Scientist: What is the target?

Colleague: A DUF4143 domain-containing protein from Shewanella, possibly just one domain of it. The binder is an 81-residue minibinder.

Scientist: The target's sequence is MDKWSFLATVLEDDGRISEAIATGAAWEIWMQVELMIACRRLGWSVARELPYPAPLERKRLDMMFSDGREKVALELKVESAQTSGDALMAKVEDDRHKLALYPQSPGLSRWLLVLGYSWPVRCAMEDLERQQPERVILRIRGGIAAMLWEI

The starting binder is DEDDEEEQLQKAVKFLKKYQRRFLRDRRKAKDKNGNGEVSKEDLVKLEKDFYKYQDKAIKRFKLSYPKQFKLQKAADKLVQ

Predicted starting complex, target first:
């Protein structure tokens, strides 16, 4: 699966993301639905809120995408009125740790997607990309930053 | 009300414009120091940090609601592009 093409899909309509942010509402679930729709249009199967495999079945995976050969286990975090700046980045670290517990298997990628807009968050994302260029990619469009972190 | 909030946003933008001139001057000096006509990433981050601290001050001073804070962020980004 091409990480850069996925980020381009995520940011295809950065204007809608900006509108969602501007409401001040929690918009993470809305973004999950938008991604499900986009992935279905690409021919991928999608599911939300899947339990982690035993013995971690109390944990929930935000999204799973599959083309029948490859799978992506995805955790999503977004910057919002409720969670911004350093608080967002702390939750991103929590999600990184959580996703690292998802069992690896052939054909499965584990992706942490983070969407943000504030200067402190964009700086943190740029630092992560610089520190781990083999695992972290970043695209900024229309003031919206999308960071993809392969765990 | 909405009219008062928009007035406060416009005041916050005007406040940031005062510091835009300093940012542009300092960015030009950093370009000259580097010798190749470009600002190093390290210098740019430092200049941006100095500028964006005034965005934080404006949010507090003008008591901006979250939608207006987001609009101010977009305005700040344009001022330093």
């Amino acid at each position: 699966m091409d990480k850069w093409s996925f980020l381009a899909t995520v940011l295809e309509d950065d204007g809608r993301i900006s509108e969602a942010i501007a409401t001040g509402a929690a918009w993470e679930i809305w973004m999950q639905v938008e991604l499900m729709i986009a992935c279905r249009r690409l021919g991928w199967s999608v599911a939300r809120e899947l339990p982690y495999p035993a013995p971690l079945e109390r944990k929930r995976l935000d999204m799973m995408f599959s083309d029948g050969r490859e799978k992506v286990a995805l955790e999503l975090k977004v910057e919002s009125a409720q969670t911004s700046g350093d608080a967002l980045m702390a939750k991103v670290e929590d999600d990184r740790h959580k996703l690292a517990l998802y069992p690896q298997s052939p054909g499965l990628s584990r992706w942490l997607l983070v969407l943000g807009y504030s200067w402190p968050v964009r700086c943190a994302m740029e630092d992560l990309e610089r520190q781990q260029p083999e695992r972290v990619i970043l695209r900024i469009r229309g003031g919206i930053a999308a960071m993809l972190w392969e765990i | 009300d909405e009219d008062d909030e928009e007035e406060q946003l416009q005041k916050a933008v005007k406040f940031l414009k005062k510091y835009q001139r300093r940012f542009l001057r300092d960015r030009r000096k950093a370009k000259d120091k580097n010798g190749n006509g470009e600002v190093s990433k390290e210098d740019l981050v430092k200049l941006e940090k100095d500028f964006y601290k005034y965005q934080d001050k404006a949010i507090k001073r003008f008591k901006l609601s979250y939608p207006k804070q987001f609009k101010l962020q977009k305005a700040a980004d344009k001022l330093v592009q």

Where do they meet?

Colleague: At a site formed by target helices and nearby loops. The binder's second helix gathers V45, E48, K49 and Y52 around the target's W119, while its K41 pairs with the target's E126. The third helix lays Y66 and F70 against a patch that includes the target's I21 and Y117, and its D77 pairs with the target's R122. Every structure and binding outcome here is computed, and none is measured.

Scientist: What happens with D to S at position 77?

Colleague: The modelled interaction gets much weaker. D77, on the third helix, forms a salt bridge with the target's R122, and with serine the binder has no reliable predicted placement. Serine is shorter and uncharged, so losing that pairing is the likely cause. The starting design remains the running best.

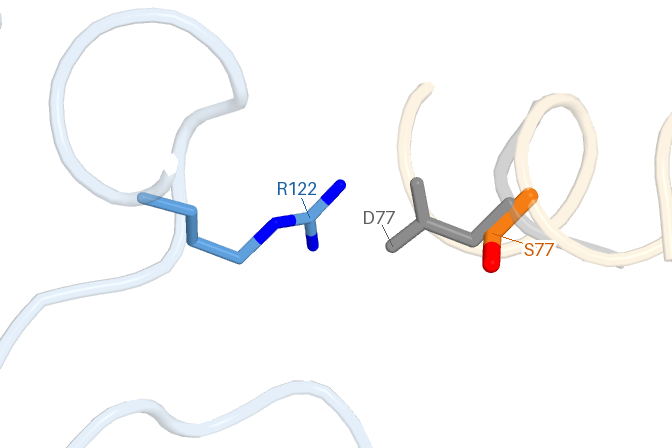
D to S at position 77, overlaid on the earlier pose near the target's R122, with the old side chain gray, the new one orange and target residues blue. In every panel, a dashed line is a polar contact in that particular model; the text follows the consensus of the predictions, so the two can differ.

Scientist: And V to R at position 45?

Colleague: Predicted affinity is much higher. On the second helix, valine only rests against the target's W119. Arginine keeps that contact, reaches the target's C123 and forms salt bridges with its E126 and D127. Elsewhere, the binder's K74 gains a hydrogen bond to the target's S18. A long, positive side chain seems to suit this acidic spot, despite the like charge of the target's R130 nearby. This variant becomes the running best.

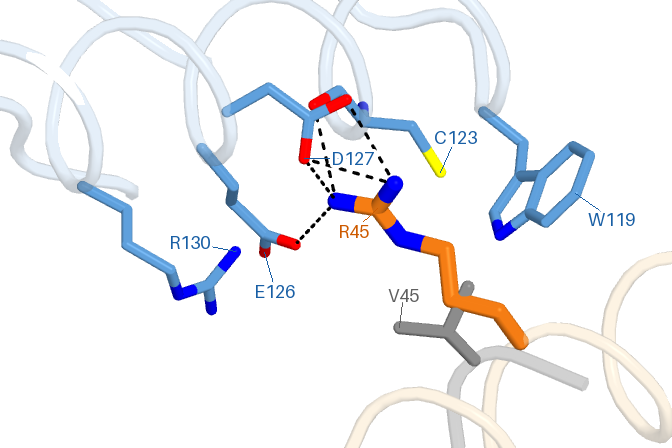
V to R at position 45, with the target's W119, C123, E126, D127 and R130.

Scientist: How about P to I at position 67?

Colleague: That comes out behind in the prediction. On the third helix, proline grazes the target's A22, and isoleucine only brushes A22 and T23. The binder's Y66 and Q73 gain some packing, but its R45 loses the target's C123, its E48 loses a hydrogen bond to the target's W119, and its K49 slips off that ring. The branched side chain may shift the binder at the second helix's expense. Proline stays.

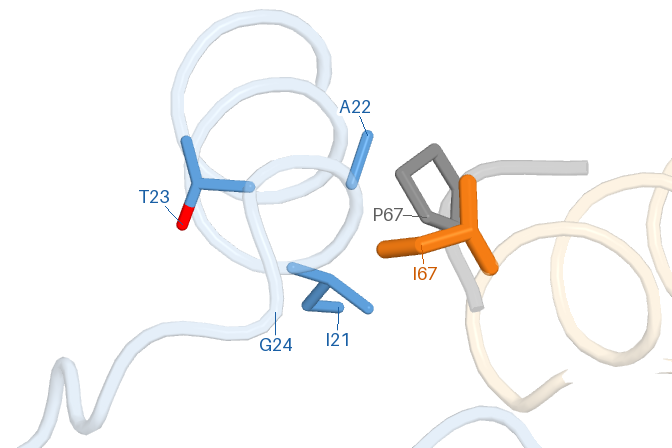
P to I at position 67, with the target's I21, A22, T23 and G24.

Scientist: What does K to L at position 49 do?

Colleague: It is predicted to diminish binding. Lysine and leucine both lie against the target's W119 from the second helix, so the contacts don't explain the drop. Lysine's flexible chain and positive tip may suit an aromatic ring better, and it is kept.

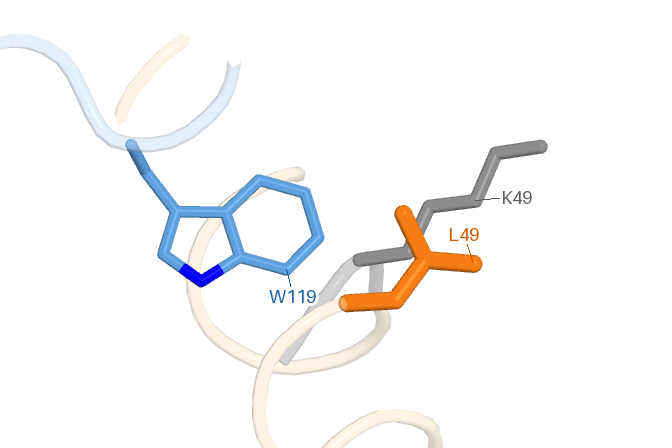
K to L at position 49, beside the target's W119.

Scientist: Take K to S at position 41 together with Y to S at position 52.

Colleague: That variant is a far poorer predicted binder. Both positions are on the second helix. In the running best, K41 no longer holds a steady target contact, while Y52 packs against the target's W119. With the serines, the complex cannot be modelled confidently. Losing tyrosine's broad ring is a plausible cause, but the changes aren't separated, and neither is kept.

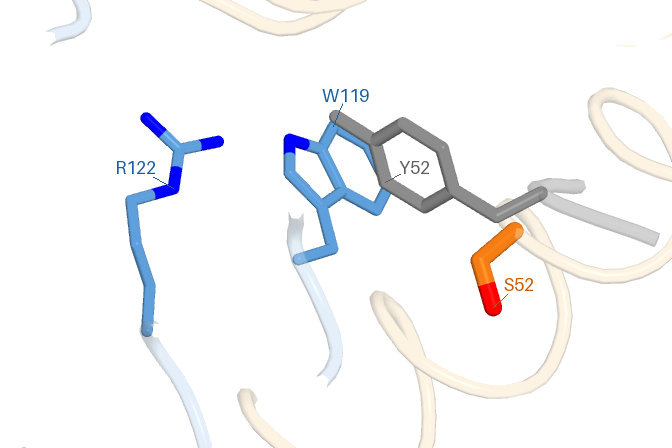
Y to S at position 52, with the target's W119 and R122.

Scientist: What about Y to L at position 52 with Y to E at position 66?

Colleague: Predicted affinity is much lower, and the binder's placement becomes uncertain. Besides Y52's contact with the target's W119, this alters Y66 on the third helix, which lies against the target's I21, G24 and A81 and hydrogen-bonds to Y117 and the backbone of A81. Leucine lacks a flat ring, and glutamate brings charge to a largely nonpolar patch. Either could be responsible, and both tyrosines stay.

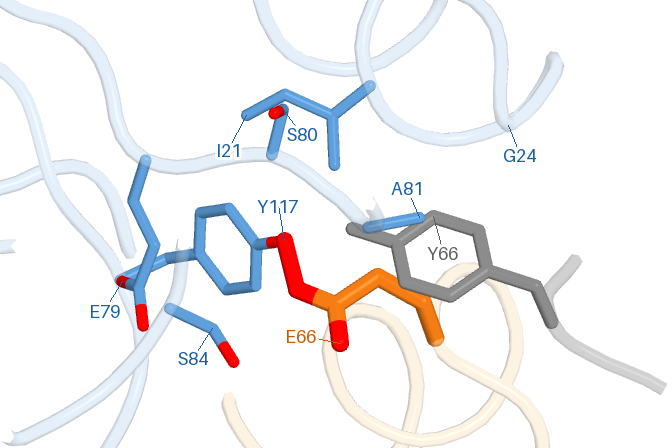
Y to E at position 66, with target residues including I21, G24, A81 and Y117.

Scientist: And Q to E at position 73?

Colleague: Predicted binding is essentially unchanged. From the third helix, glutamine only skims the target's Y117, S118, W119 and R122. Glutamate settles against Y117 but makes no salt bridge with R122, which may be why the charge adds nothing. The running best keeps glutamine.

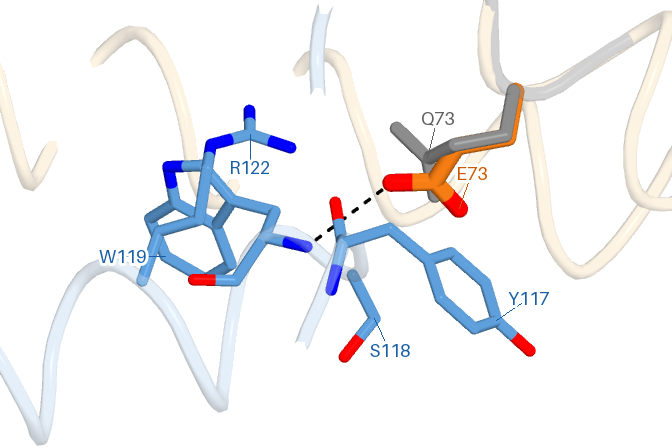
Q to E at position 73, with the target's Y117, S118, W119 and R122.

Scientist: Suppose we pair K to L at position 41 with D to K at position 77.

Colleague: The pair comes out far behind in the prediction, without a dependable docked arrangement. The binder's K41 has no lasting contact to lose, but its D77 gives up the salt bridge to the target's R122, and lysine would set positive against positive. That fits the serine result at 77, though the leucine may contribute too. Neither is carried forward.

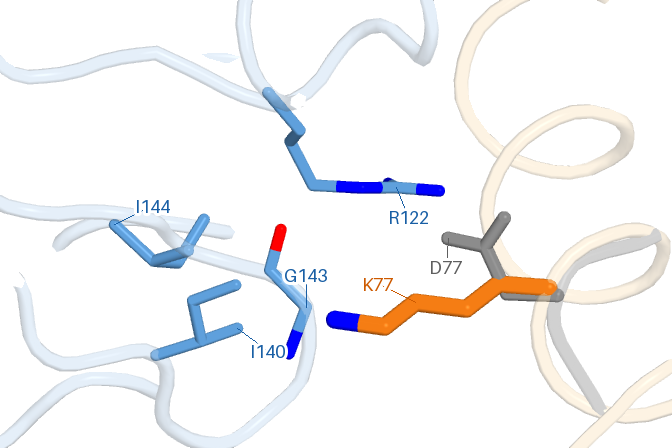
D to K at position 77, overlaid on the earlier pose with the target's R122, I140, G143 and I144.

Scientist: How does R to K at position 45 fare alongside Y to K at position 52?

Colleague: The modelled interaction gets much weaker, and no trustworthy pose emerges. At 45, lysine keeps the charge but lacks the broad, forked tip with which arginine engages the target's E126 and D127. At 52, it removes the ring lying against the target's W119. The loss can't be assigned to either alone, and the running best stands.

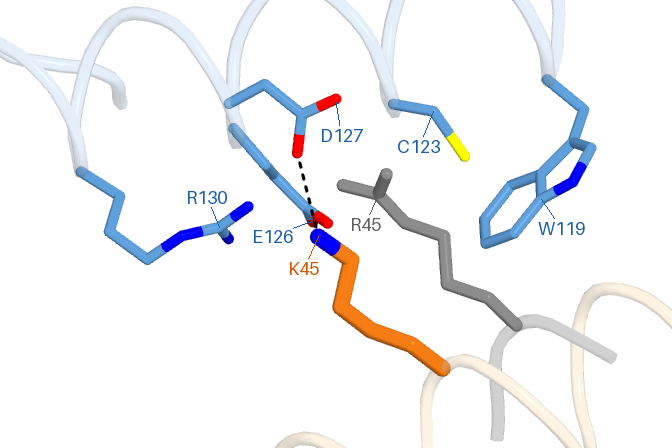
R to K at position 45, with the target's W119, C123, E126, D127 and R130.

Scientist: What about F to H at position 70?

Colleague: This is a poorer predicted binder. Histidine touches the same target residues from the third helix as phenylalanine does: S18, I21, A22 and Y117. Its smaller, more polar ring may cover that patch less well, though the contacts alone don't show it. The change is dropped.

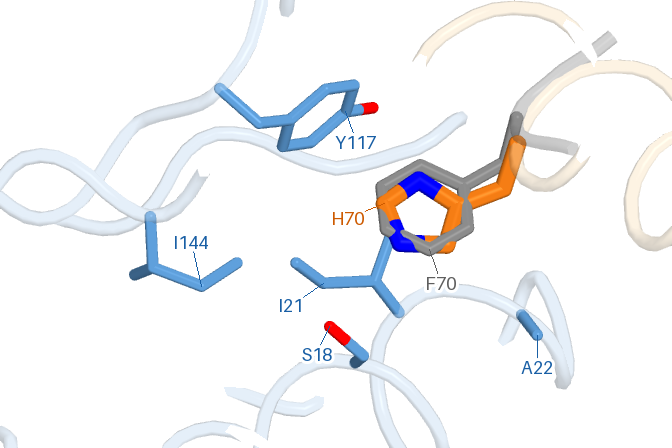
F to H at position 70, with the target's S18, I21, A22, Y117 and I144.

Scientist: And F to Y at position 70 with K to R at position 74?

Colleague: Together they are predicted to boost binding. Tyrosine preserves phenylalanine's packing and adds a hydrogen bond to the target's S18. One helical turn along, arginine keeps lysine's hydrogen bond to S18 and also reaches the backbone of the target's G142. Each seems to add polar contact while retaining what was there, so the credit belongs to the pair. Both enter the running best.

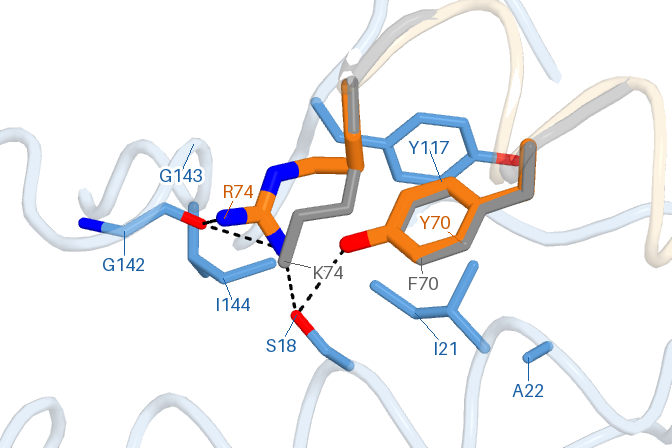
F to Y at position 70 and K to R at position 74, with target residues including S18, I21, A22, Y117 and G142.

Scientist: What comes of R to I at position 45?

Colleague: Predicted affinity is lower. Isoleucine, like the original valine, touches only the target's W119. The packing against C123 and the salt bridges to E126 and D127 disappear, suggesting that nonpolar bulk cannot replace arginine's reach and charge. Arginine stays.

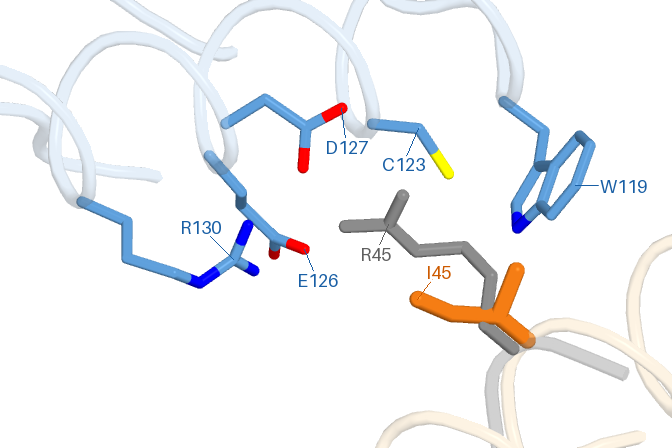
R to I at position 45, with the target's W119, C123, E126, D127 and R130.

Scientist: And E to R at position 48?

Colleague: The modelled interaction gets weaker. From the second helix, glutamate both leans on the target's W119 and hydrogen-bonds to it, while arginine retains only the packing. Tryptophan's ring NH needs an acceptor, which glutamate can supply and arginine's side chain cannot, so that is a likely reason. E48 is retained.

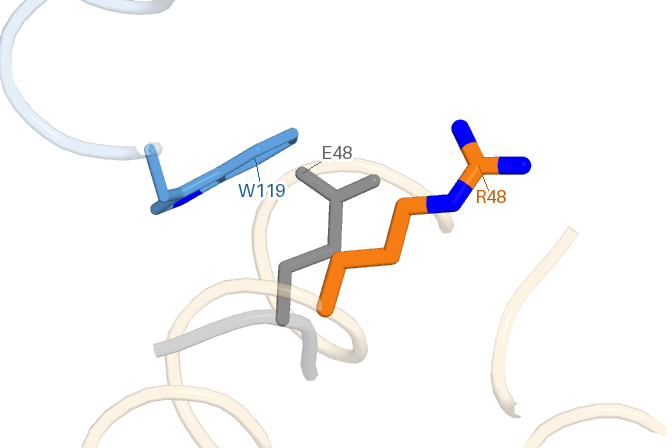
E to R at position 48, beside the target's W119.

Scientist: How about R to Y at position 74?

Colleague: It comes out behind in the prediction. Arginine hydrogen-bonds to the target's S18 and the backbone of G142, whereas tyrosine finds no stable contact. A rigid ring probably cannot reach those partners as a long, flexible donor can. The running best keeps R74.

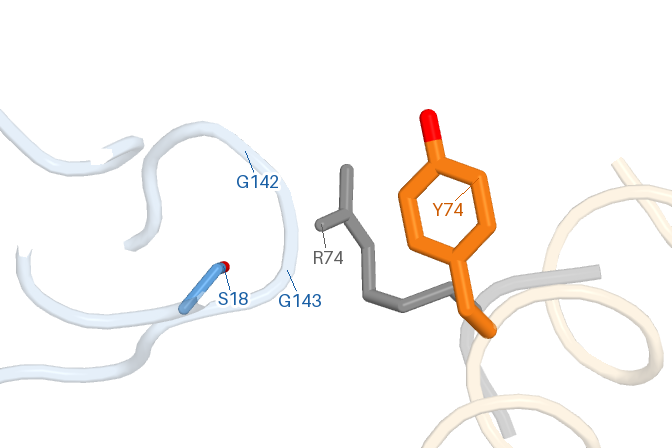
R to Y at position 74, with the target's S18, G142 and G143.

Scientist: What if Q to R at position 73 comes with R to H at position 74?

Colleague: That is predicted to diminish binding sharply. At 73, arginine packs against the target's Y117, where glutamine made only glancing contact. At 74, histidine loses the hydrogen bonds and merely grazes the target's G142. That echoes the tyrosine result, but the new positive charge near the target's R122 could also matter. Neither change is kept.

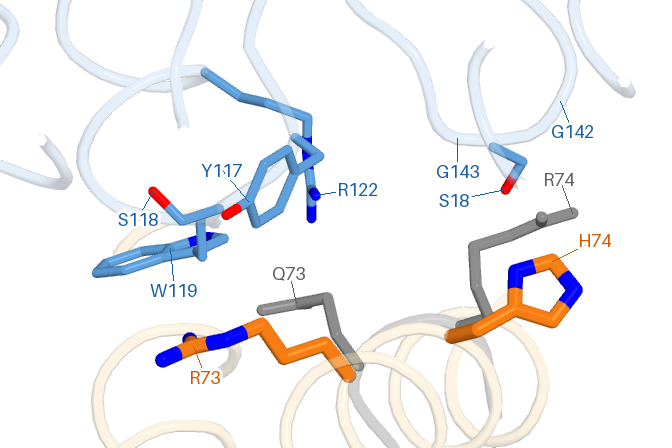
Q to R at position 73 and R to H at position 74, with target residues including S18, Y117, R122 and G142.

Scientist: And P to A at position 67?

Colleague: The variant is a better predicted binder. Proline by now packs against the target's A22, while alanine lightly touches A22, T23 and G24. The binder's neighboring Y66 gains packing against the target's Q82 but loses its hydrogen bonds to Y117 and the backbone of A81, so the contacts don't readily explain the gain. Given the isoleucine result, a small, helix-friendly residue may simply fit best. Alanine joins the running best.

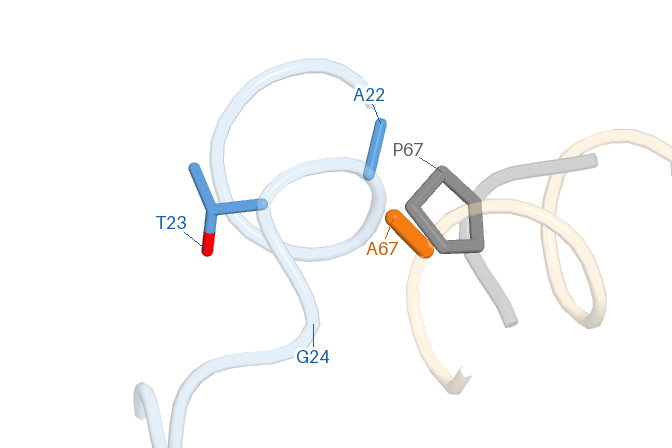
P to A at position 67, with the target's A22, T23 and G24.

Scientist: What about R to Q at position 22 with D to K at position 32?

Colleague: Predicted affinity stays about the same. Both positions are on the binder's first helix, and neither holds a steady target contact before or after, which probably explains the indifference. The running best is unchanged.

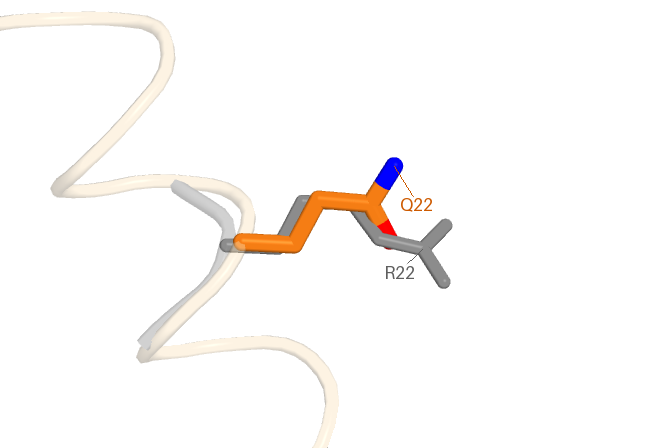
R to Q at position 22, with no target residue near enough to be drawn.

Scientist: Which design is best overall?

Colleague: The one carrying V to R at position 45, P to A at position 67, F to Y at position 70 and K to R at position 74. It is a far better predicted binder than the start, with a confidently modelled interface.

Its sequence is DEDDEEEQLQKAVKFLKKYQRRFLRDRRKAKDKNGNGEVSKEDLRKLEKDFYKYQDKAIKRFKLSYAKQYKLQRAADKLVQ

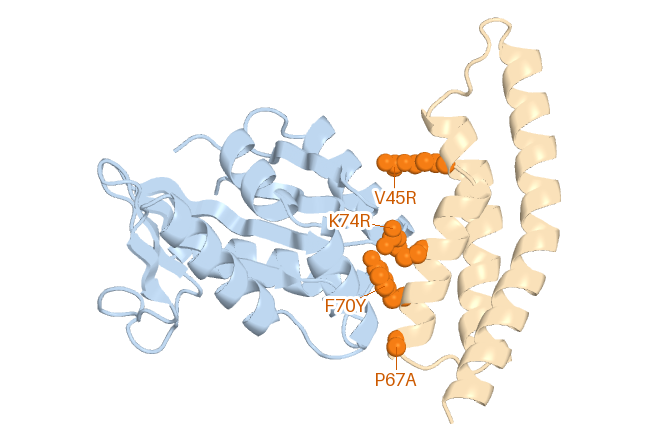
The whole final complex, with the target pale blue, the binder pale orange and side chains that differ from the start as orange spheres.

Scientist: So what does this target want from a binder?

Colleague: On the binder's second helix, the predictions favor arginine at 45 to reach the target's E126 and D127, with an acceptor at 48, lysine at 49 and tyrosine at 52 around the target's W119. On the third, they favor aspartate at 77 opposite the target's R122, a small residue at 67, and tyrosine at 66 against the target's G24, A81 and Q82. A large aromatic ring at 70 and a long donor at 74 suit the patch around the target's S18, with tyrosine and arginine the favored pair. The case for Y52 and Y66 is less direct, since they are only changed in combination.

The predictions argue against removing the negative charge at 77, branched nonpolar residues at 45, 49 or 67, arginine at 48, histidine at 70 and rings at 74.